User: The target is dihydrofolate reductase from a snake, the enzyme that reduces dihydrofolate to tetrahydrofolate. What site does this 68-residue minibinder cover?

Target: MVASLYSIVAVCNNMGIGKDGKLPWPPLRNEYKHFQKMTMTTKEEGKQNVVIMGRKTWFSIPEKHRPLKNRINIVLSKELKDVPEGAHYLANSLEEALDHLETPEMKRKVDKVWIVGGSSIYKEAMERPIHHQLFVTRIMHDFESDTFFPEIDLKKYRLLPNYTGIPVDIQEENGIQYKFEVYENII

Starting binder: MNIILKFFDEALSEGDDSEVIKMHLPYLLDHIDPELLAELRERYKDNPLFQEFYEEFVRLKAERDANQ

Structure prediction before any mutation:
Amino acid sequence: MVASLYSIVAVCNNMGIGKDGKLPWPPLRNEYKHFQKMTMTTKEEGKQNVVIMGRKTWFSIPEKHRPLKNRINIVLSKELKDVPEGAHYLANSLEEALDHLETPEMKRKVDKVWIVGGSSIYKEAMERPIHHQLFVTRIMHDFESDTFFPEIDLKKYRLLPNYTGIPVDIQEENGIQYKFEVYENII
Amino acid sequence: MNIILKFFDEALSEGDDSEVIKMHLPYLLDHIDPELLAELRERYKDNPLFQEFYEEFVRLKAERDANQ
């Protein structure tokens, strides 16, 4: 069993995470750099982090920037027959992906396991009895959305008062305010 | 200042990598009109990272237009 899961997401006021396969808000350059930093930073020298995503999330990444570099990219799909060009592994389910990560070869290579979307993958990960931290950027504005982050059950997840290396103050870019939160499940 | 001009001013001056810029292509494809594109090209014509973006932008714009 993978020891810990990490999820990372940006949500606007109505828990929106997407609109027409794109982000609902204008560019938040530093918010993206936060995503990049968190998903790439490892604790152990010589290892890489994994990013796990659904098929729709994979294809939302501009083609010439797939895979997300310096990270092992795993795509979840029951529909795809073969590993998409550029991806490192195709699994039919989150369970299969996590089992693959328990192989001796993967355990030597992998540090953190990040869930990066979409909605159904976040939901499945949040329901598993595995230690899990949710890195949630709260975009403090309304934006039209057609895709949403699952409800965070506060009986199972607690908001941490702070997290090393993450600012506690409200950030602002392009007239848009946002803040970083970290939730951790109570096991 | 236009938020897209600000985006490029900051990204290029700070030396952001191509991932930071290209992950915003879906937004940029929707919001850069021909006049703004001409202004961006004039401002950043000698910047290699902008040229890389520009080549990808033109390719994706043509693909999107062909699929409509």
């Amino acid at each position: 069993m993978v020891a810990s899961l990490y999820s990372i997401v940006a949500v606007c006021n109505n828990m929106g995470i997407g609109k027409d396969g794109k982000l609902p808000w204008p560019p938040l350059r530093n918010e993206y750099k936060h995503f990049q930093k968190m998903t790439m930073t490892t604790k152990e020298e010589g290892k890489q982090n994994v990013v796990i995503m659904g098929r729709k999330t994979w294809f939302s990444i501009p083609e010439k920037h797939r895979p997300l570099k310096n990270r092992i990219n795993i795509v979840l799909s029951k529909e795809l027959k073969d590993v998409p060009e550029g991806a490192h592994y195709l699994a039919n389910s989150l369970e299969e992906a996590l089992d693959h990560l328990e192989t001796p070869e993967m355990k030597r290579k992998v540090d953190k396991v990040w869930i990066v979307g979409g909605s159904s993958i976040y939901k499945e990960a949040m329901e598993r009895p595995i230690h899990h931290q949710l890195f949630v950027t709260r975009i403090m504005h309304d934006f039209e959305s057609d895709t949403f982050f699952p409800e965070i059950d506060l009986k199972k997840y607690r908001l941490l008062p702070n997290y090393t290396g993450i600012p506690v103050d409200i950030q602002e870019e392009n007239g848009i305010q946002y803040k970083f939160e970290v939730y951790e499940n109570i096991i | 200042m236009n938020i897209i001009l600000k985006f490029f001013d900051e990204a290029l001056s700070e030396g952001d990598d191509s991932e930071v810029i290209k992950m915003h292509l879906p937004y940029l494809l929707d919001h850069i009109d021909p006049e703004l594109l001409a202004e961006l090209r004039e401002r950043y014509k000698d910047n290699p990272l902008f040229q890389e973006f520009y080549e990808e932008f033109v390719r994706l714009k043509a693909e999107r237009d062909a699929n409509q």

Model: The site has a largely nonpolar centre of target Pro26, Pro27, Tyr32, Ile61 and Pro62, bordered by basic residues including Arg29, Lys33 and Arg71. The binder meets it mainly with helices 1 and 2 and their connecting loop. All structures and binding changes here are computed, reflecting how a predictive model rates each variant's interface, with nothing measured. Each trial mutates the template, meaning the best design so far.

User: What happens with Val20Leu and Met23Ser?

Model: In helix 2, Val20 rests against target Arg29, Tyr32 and Lys33, and Met23 against target Tyr32 and Ile61. The pair is predicted to be strongly deleterious and is dropped. No reliable binding arrangement emerges. Branched leucine may crowd the site, or small, polar serine may leave it uncovered.

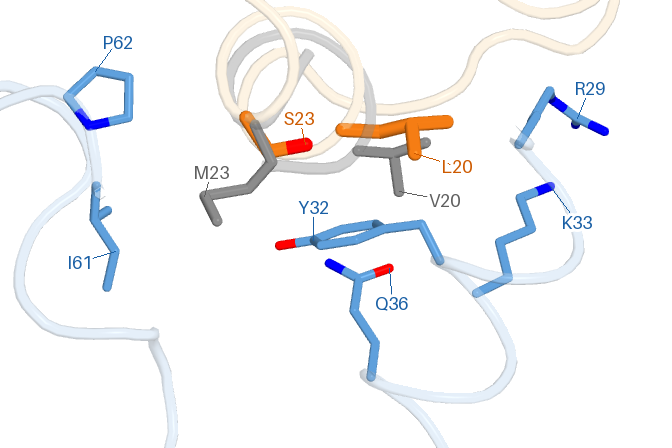
Val20Leu and Met23Ser near target Tyr32 and Ile61, with old side chains gray, new ones orange and target residues blue. Dashes in these pictures mark polar contacts in a single prediction; the description keeps to bonds found in a majority of the models.

User: And Glu10Phe with Met23Trp?

Model: Glu10 in helix 1 forms a salt bridge with target Arg29, while Met23 covers target Tyr32 and Ile61. This variant is expected to be a far weaker binder, so the template stands. Its placement is uncertain, though losing a charge pair and replacing flexible methionine with a rigid ring are both plausible causes.

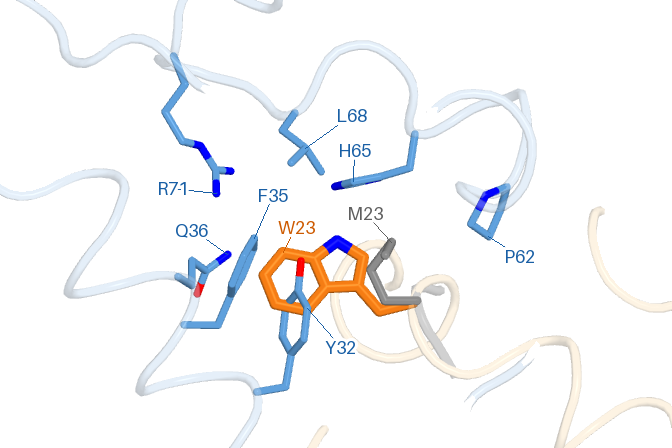
Met23Trp overlaid on the template's pose, near target Tyr32, Phe35 and Leu68.

User: What about Ala11Trp and Asp17His?

Model: Ala11 in helix 1 grazes target Arg29. Asp17 in the loop hydrogen-bonds to target Gln36 and pairs with target Lys69. The modelled interface deteriorates sharply, and neither mutation is kept. The binder sits differently, with Trp11 against target Pro27 and Arg29 and His17 lacking a steady partner. The bulky tryptophan may force that shift.

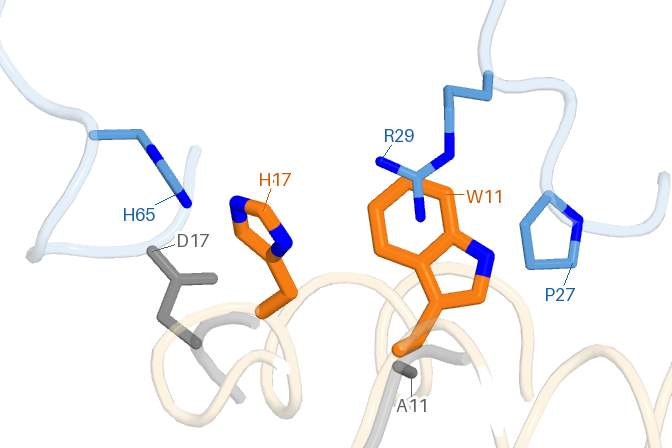
Ala11Trp and Asp17His near target Pro27, Arg29 and His65, with the old binder overlaid on the new pose.

User: How do Ser18Glu and Tyr54Ala fare?

Model: Neither Ser18 in helix 2 nor Tyr54 in helix 4 touches the target consistently. The pair is predicted to be beneficial and enters the template. Glu18 reaches target His65, while Ala54 stays out of contact. A longer, acidic side chain plausibly suits this basic border, but an indirect contribution from Ala54 remains possible.

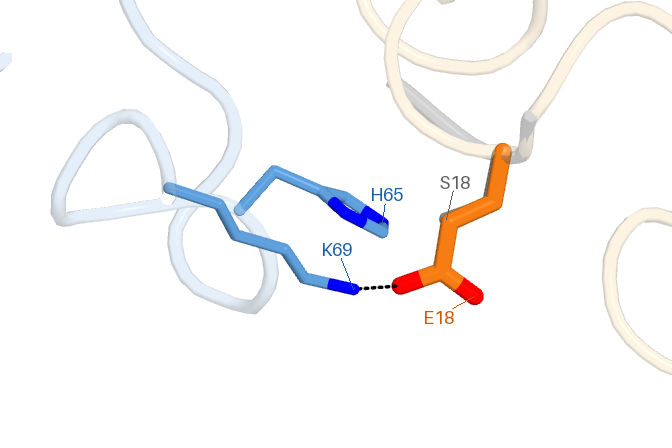
Ser18Glu beside target His65 and Lys69.

User: What does Ala11Val do alone?

Model: Ala11 has only its glancing contact with target Arg29. The variant is expected to be a much weaker binder, so alanine stays. No dependable pose is found, leaving the cause unclear. Valine branches near the backbone and favors helices less, so it may disturb a tight spot.

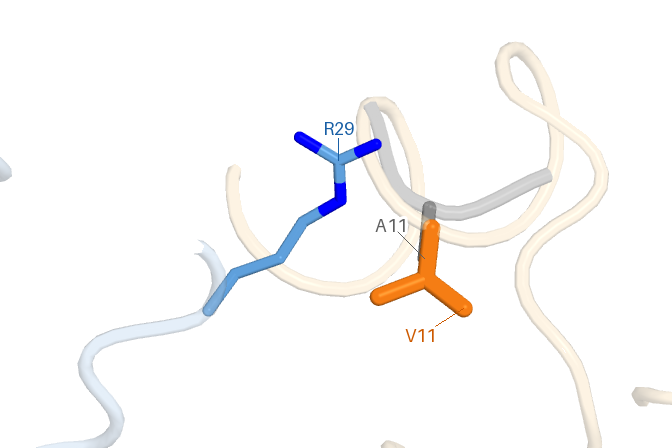
Ala11Val beside target Arg29.

User: What about Val20Ile with His24Ala?

Model: In this template, Val20 contacts target Tyr32 and Lys33, and His24, a helical turn along, contacts target Pro27 and Tyr32. The modelled interface deteriorates, and the pair is set aside. Ile20 additionally reaches target Arg29 and Gln36, but Ala24 loses target Tyr32, and binder Met23 leaves target Ile61 and Pro62. Looser central packing probably outweighs the gains.

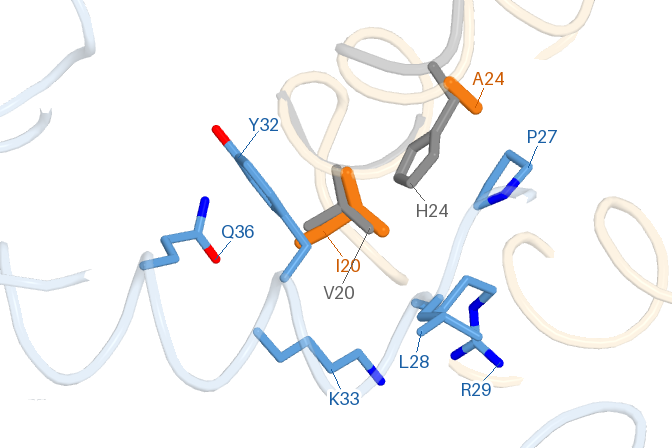
Val20Ile and His24Ala near target Pro27, Tyr32 and Gln36.

User: And Asp16Tyr with Glu18Lys?

Model: Asp16 in the loop forms salt bridges with target Arg29 and Lys33, and Glu18 lies against target His65. The combination is predicted to be highly deleterious and is discarded. The binder cannot be placed reliably. Removing acids and adding a lysine likely makes it a poorer match for this positive surface.

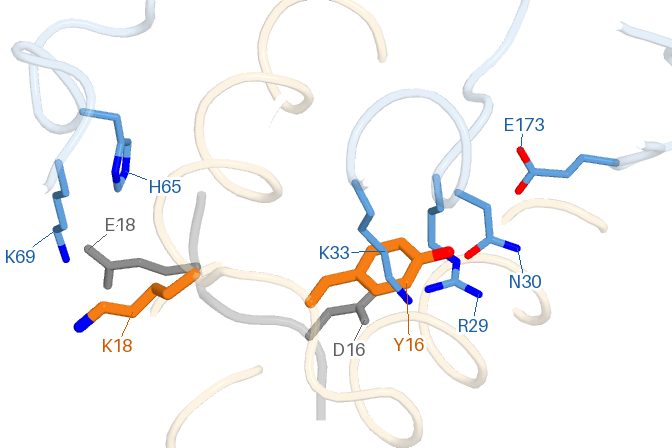
Asp16Tyr and Glu18Lys overlaid on the template's pose, near target Arg29, Lys33, His65 and Lys69.

User: What comes of Lys22Phe in the binder?

Model: This helix 2 lysine leans on target His65. The modelled interface improves, and Phe22 joins the template. It touches the same histidine, although binder Glu56 loses its hydrogen bond there. An aromatic ring may fit against histidine better, and shedding a positive charge may also help.

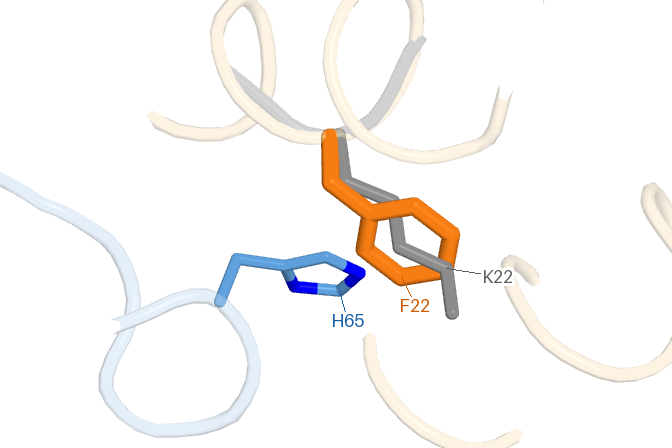
Lys22Phe beside target His65.

User: And Phe22Trp?

Model: Phe22 sits against target His65. The mutation is predicted to be neutral, so phenylalanine remains. Trp22 keeps that contact and adds a hydrogen bond to the histidine, while binder Asp17 loses its bond to target Gln36. These changes may offset each other, or either ring may simply suffice.

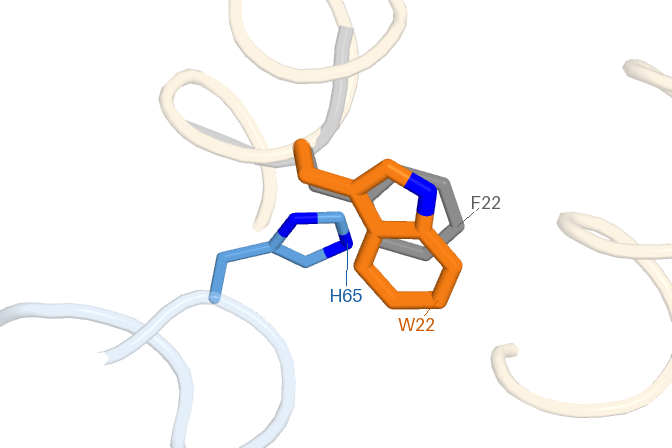
Phe22Trp beside target His65.

User: How does the trial of Leu28Phe and Tyr44Phe go?

Model: Leu28 in helix 2 and Tyr44 in helix 3 have no persistent target contacts. The variant is expected to be a stronger binder and becomes the template. Phe28 just brushes target Pro27, Phe44 has no steady partner, and binder Asp16 loses some packing against target Arg29. These contacts do not explain the gain, which might arise within the binder's own fold.

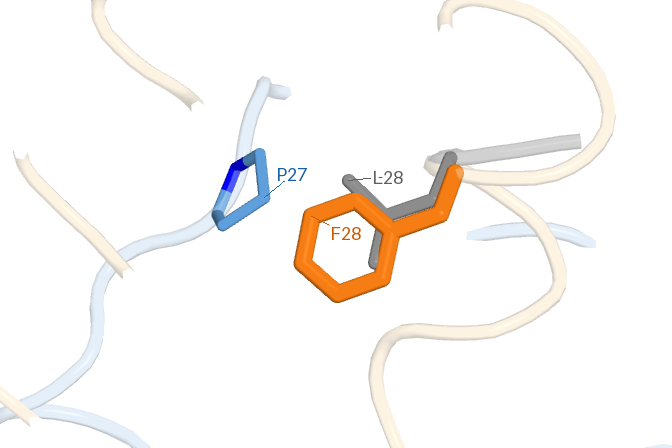
Leu28Phe beside target Pro27.

User: What about Lys6His and Ala11Glu?

Model: Lys6 in helix 1 hydrogen-bonds to target Asn174, and Ala11 skims target Arg29. The pair is predicted to be deleterious and is not retained. His6 hardly reaches the asparagine. Glu11 forms salt bridges with target Arg29 and Lys33, but binder Asp16 loses its bridge to the former and Glu14 to the latter. The new acid may merely compete for partners already engaged.

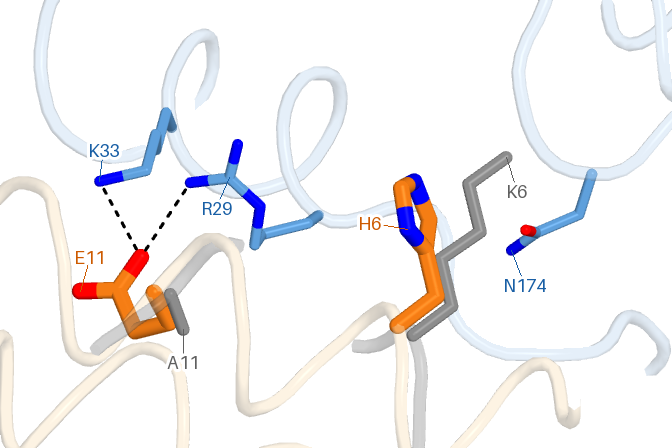
Lys6His and Ala11Glu with target Arg29, Lys33 and Asn174.

User: And Asp17Asn with His24Lys?

Model: Asp17 hydrogen-bonds to target Gln36, and His24 nestles against target Pro27 and Tyr32. The modelled interface deteriorates, leaving the template unchanged. Both replacements keep those partners, and binder Glu10 and Phe28 even gain packing, so the contacts offer no explanation. Perhaps the shift toward positive charge, or loss of the histidine ring, is costly.

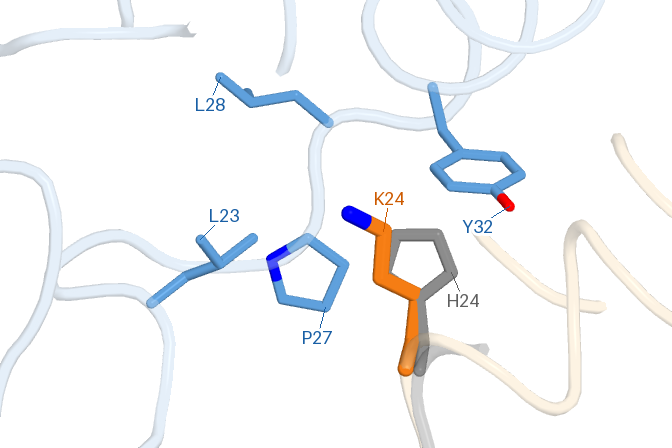
His24Lys near target Pro27 and Tyr32.

User: What do Phe7Leu and Glu14Trp do?

Model: In helix 1, Phe7 lies against target Pro27 and Arg29, and Glu14 pairs with target Arg29 and Lys33. The variant is expected to be a far weaker binder and is dropped. Leu7 keeps the same neighbours, but Trp14 only grazes target Arg29, and binder Glu10 now touches that arginine without a salt bridge. Lost charge pairing is a likely cause, though the smaller leucine may contribute.

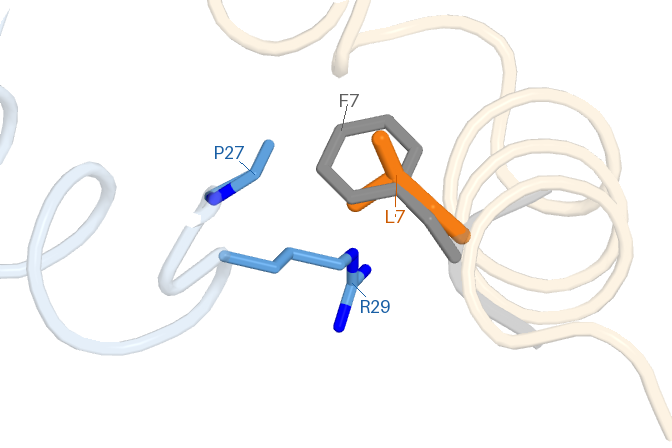
Phe7Leu beside target Pro27 and Arg29.

User: How about Glu14Asp and Tyr27Phe?

Model: Glu14 bridges target Arg29 and Lys33, while Tyr27 in helix 2 covers target Pro26 and Pro27. The modelled interface is essentially unchanged, and the template stands. Asp14 keeps only the arginine bridge, and Phe27 covers both prolines. This suggests that a shorter acid can serve and the tyrosine hydroxyl is dispensable.

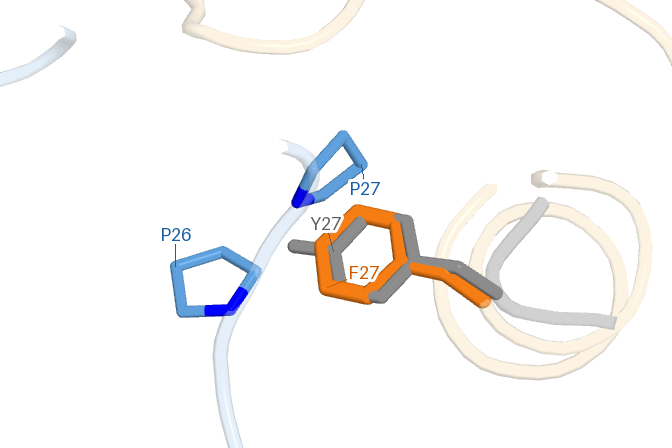
Tyr27Phe beside target Pro26 and Pro27.

User: And Asp17Ser alone?

Model: Asp17 has its hydrogen bond to target Gln36. The mutation is predicted to be neutral and is not adopted. Ser17 preserves the bond, although binder Glu18 slips off target His65. A small polar group seems sufficient here, even without a charge.

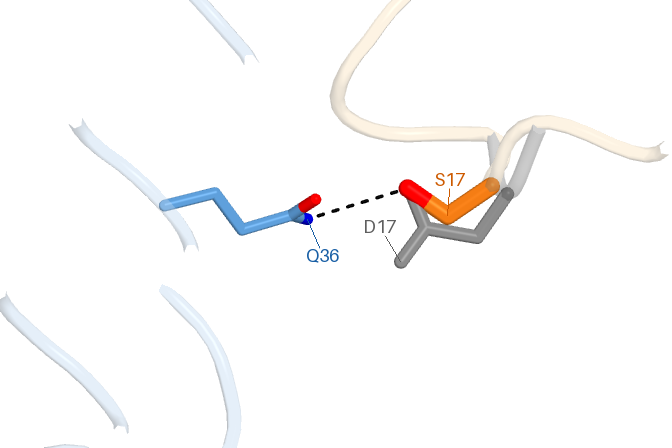
Asp17Ser beside target Gln36.

User: What happens with Val20Tyr and Met23Trp?

Model: Val20 meets target Arg29, Tyr32 and Lys33, and Met23 meets target Tyr32, Ile61 and Pro62. The modelled interface deteriorates greatly, so both are rejected. Tyr20 loses the lysine, and Trp23 trades target Ile61 and Pro62 for Phe35 and Leu68. Despite some new contacts elsewhere, binder Glu14 loses its salt bridges and Phe7 leaves target Arg29. The large rings probably push helix 1 out of position.

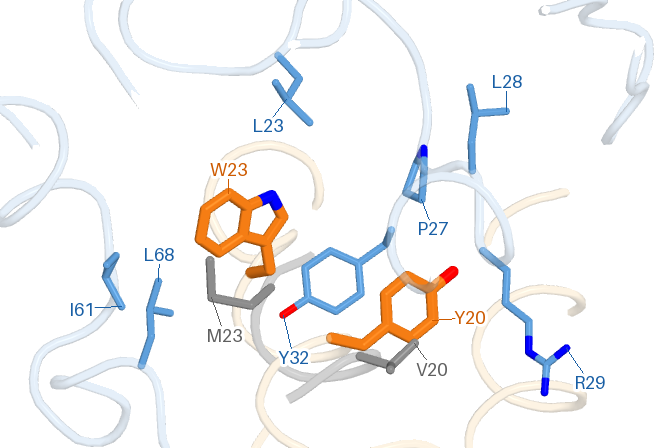
Val20Tyr and Met23Trp near target Arg29, Tyr32, Ile61 and Leu68.

User: What about Glu18Ser with Phe22Tyr?

Model: Both template residues touch target His65, and Glu18 also pairs with target Lys69. The variant is expected to bind about equally well, so the template holds. Ser18 hydrogen-bonds to target His65, Tyr22 contacts target Lys64 and His65, and binder Glu52 gains a salt bridge to target Lys64. These may compensate for the lost charge pair.

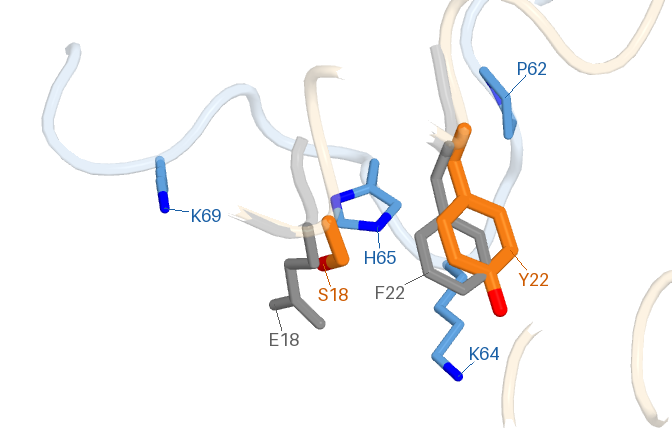
Glu18Ser and Phe22Tyr near target Lys64, His65 and Lys69.

User: And Asp16Tyr with Glu56Asp?

Model: Asp16 pairs with target Arg29 and Lys33, and Glu56 in helix 4 rests on target Lys64. The combination is predicted to be deleterious and is left out. Asp56 forms a salt bridge with target Lys64, but Tyr16 finds no lasting partner and binder Val20 loses target Lys33. The new bridge apparently cannot replace those of the loop.

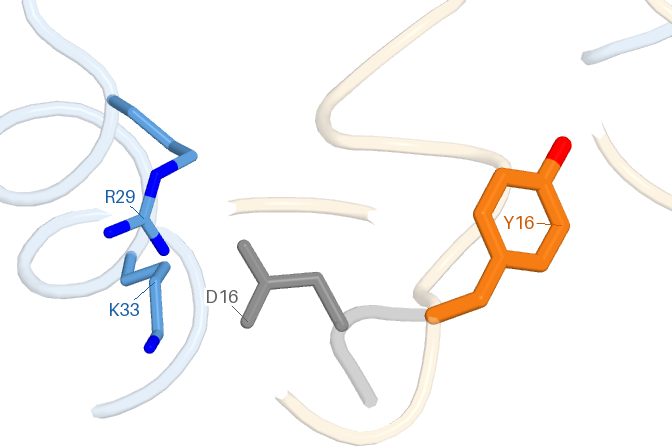
Asp16Tyr near target Arg29 and Lys33.

User: Which design comes out best overall?

Model: The template carrying Ser18Glu, Lys22Phe, Leu28Phe, Tyr44Phe and Tyr54Ala is expected to be a far stronger binder than the starting design, and its interface is predicted with confidence.

Final binder: MNIILKFFDEALSEGDDEEVIFMHLPYFLDHIDPELLAELRERFKDNPLFQEFAEEFVRLKAERDANQ

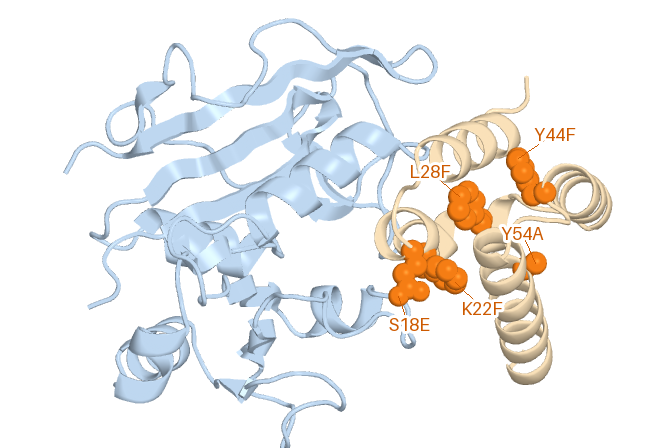
The whole final complex, with the target pale blue, the binder pale orange and side chains that differ from the start as orange spheres.

User: What does this target want from a binder?

Model: The predictions favor a closely fitted centre, with compact Val20, flexible Met23 and the His24 ring of the binder around target Tyr32. Binder Phe7 and an aromatic residue at position 27 cover target Pro27. They also favor an aromatic ring at binder position 22 against target His65, the only gain traced to a single mutation. The phenylalanines at binder positions 28 and 44 are supported only as a pair, as are Glu18 and Ala54.

Around that centre, the predictions favor acids at binder positions 10, 14 and 16, facing target Arg29 and Lys33, and a small hydrogen-bonding residue at 17 for target Gln36. Binder Glu19 and Asp30 pair with target Arg71 and Lys22 respectively, though no trial tests them.

They argue against enlarging binder Ala11, putting bulky rings at 20 and 23, removing the acids that face target Arg29 and Lys33, or adding positive charge near the basic border. Apart from Ala11Val, those warnings rest on paired mutations, so each position's share is uncertain.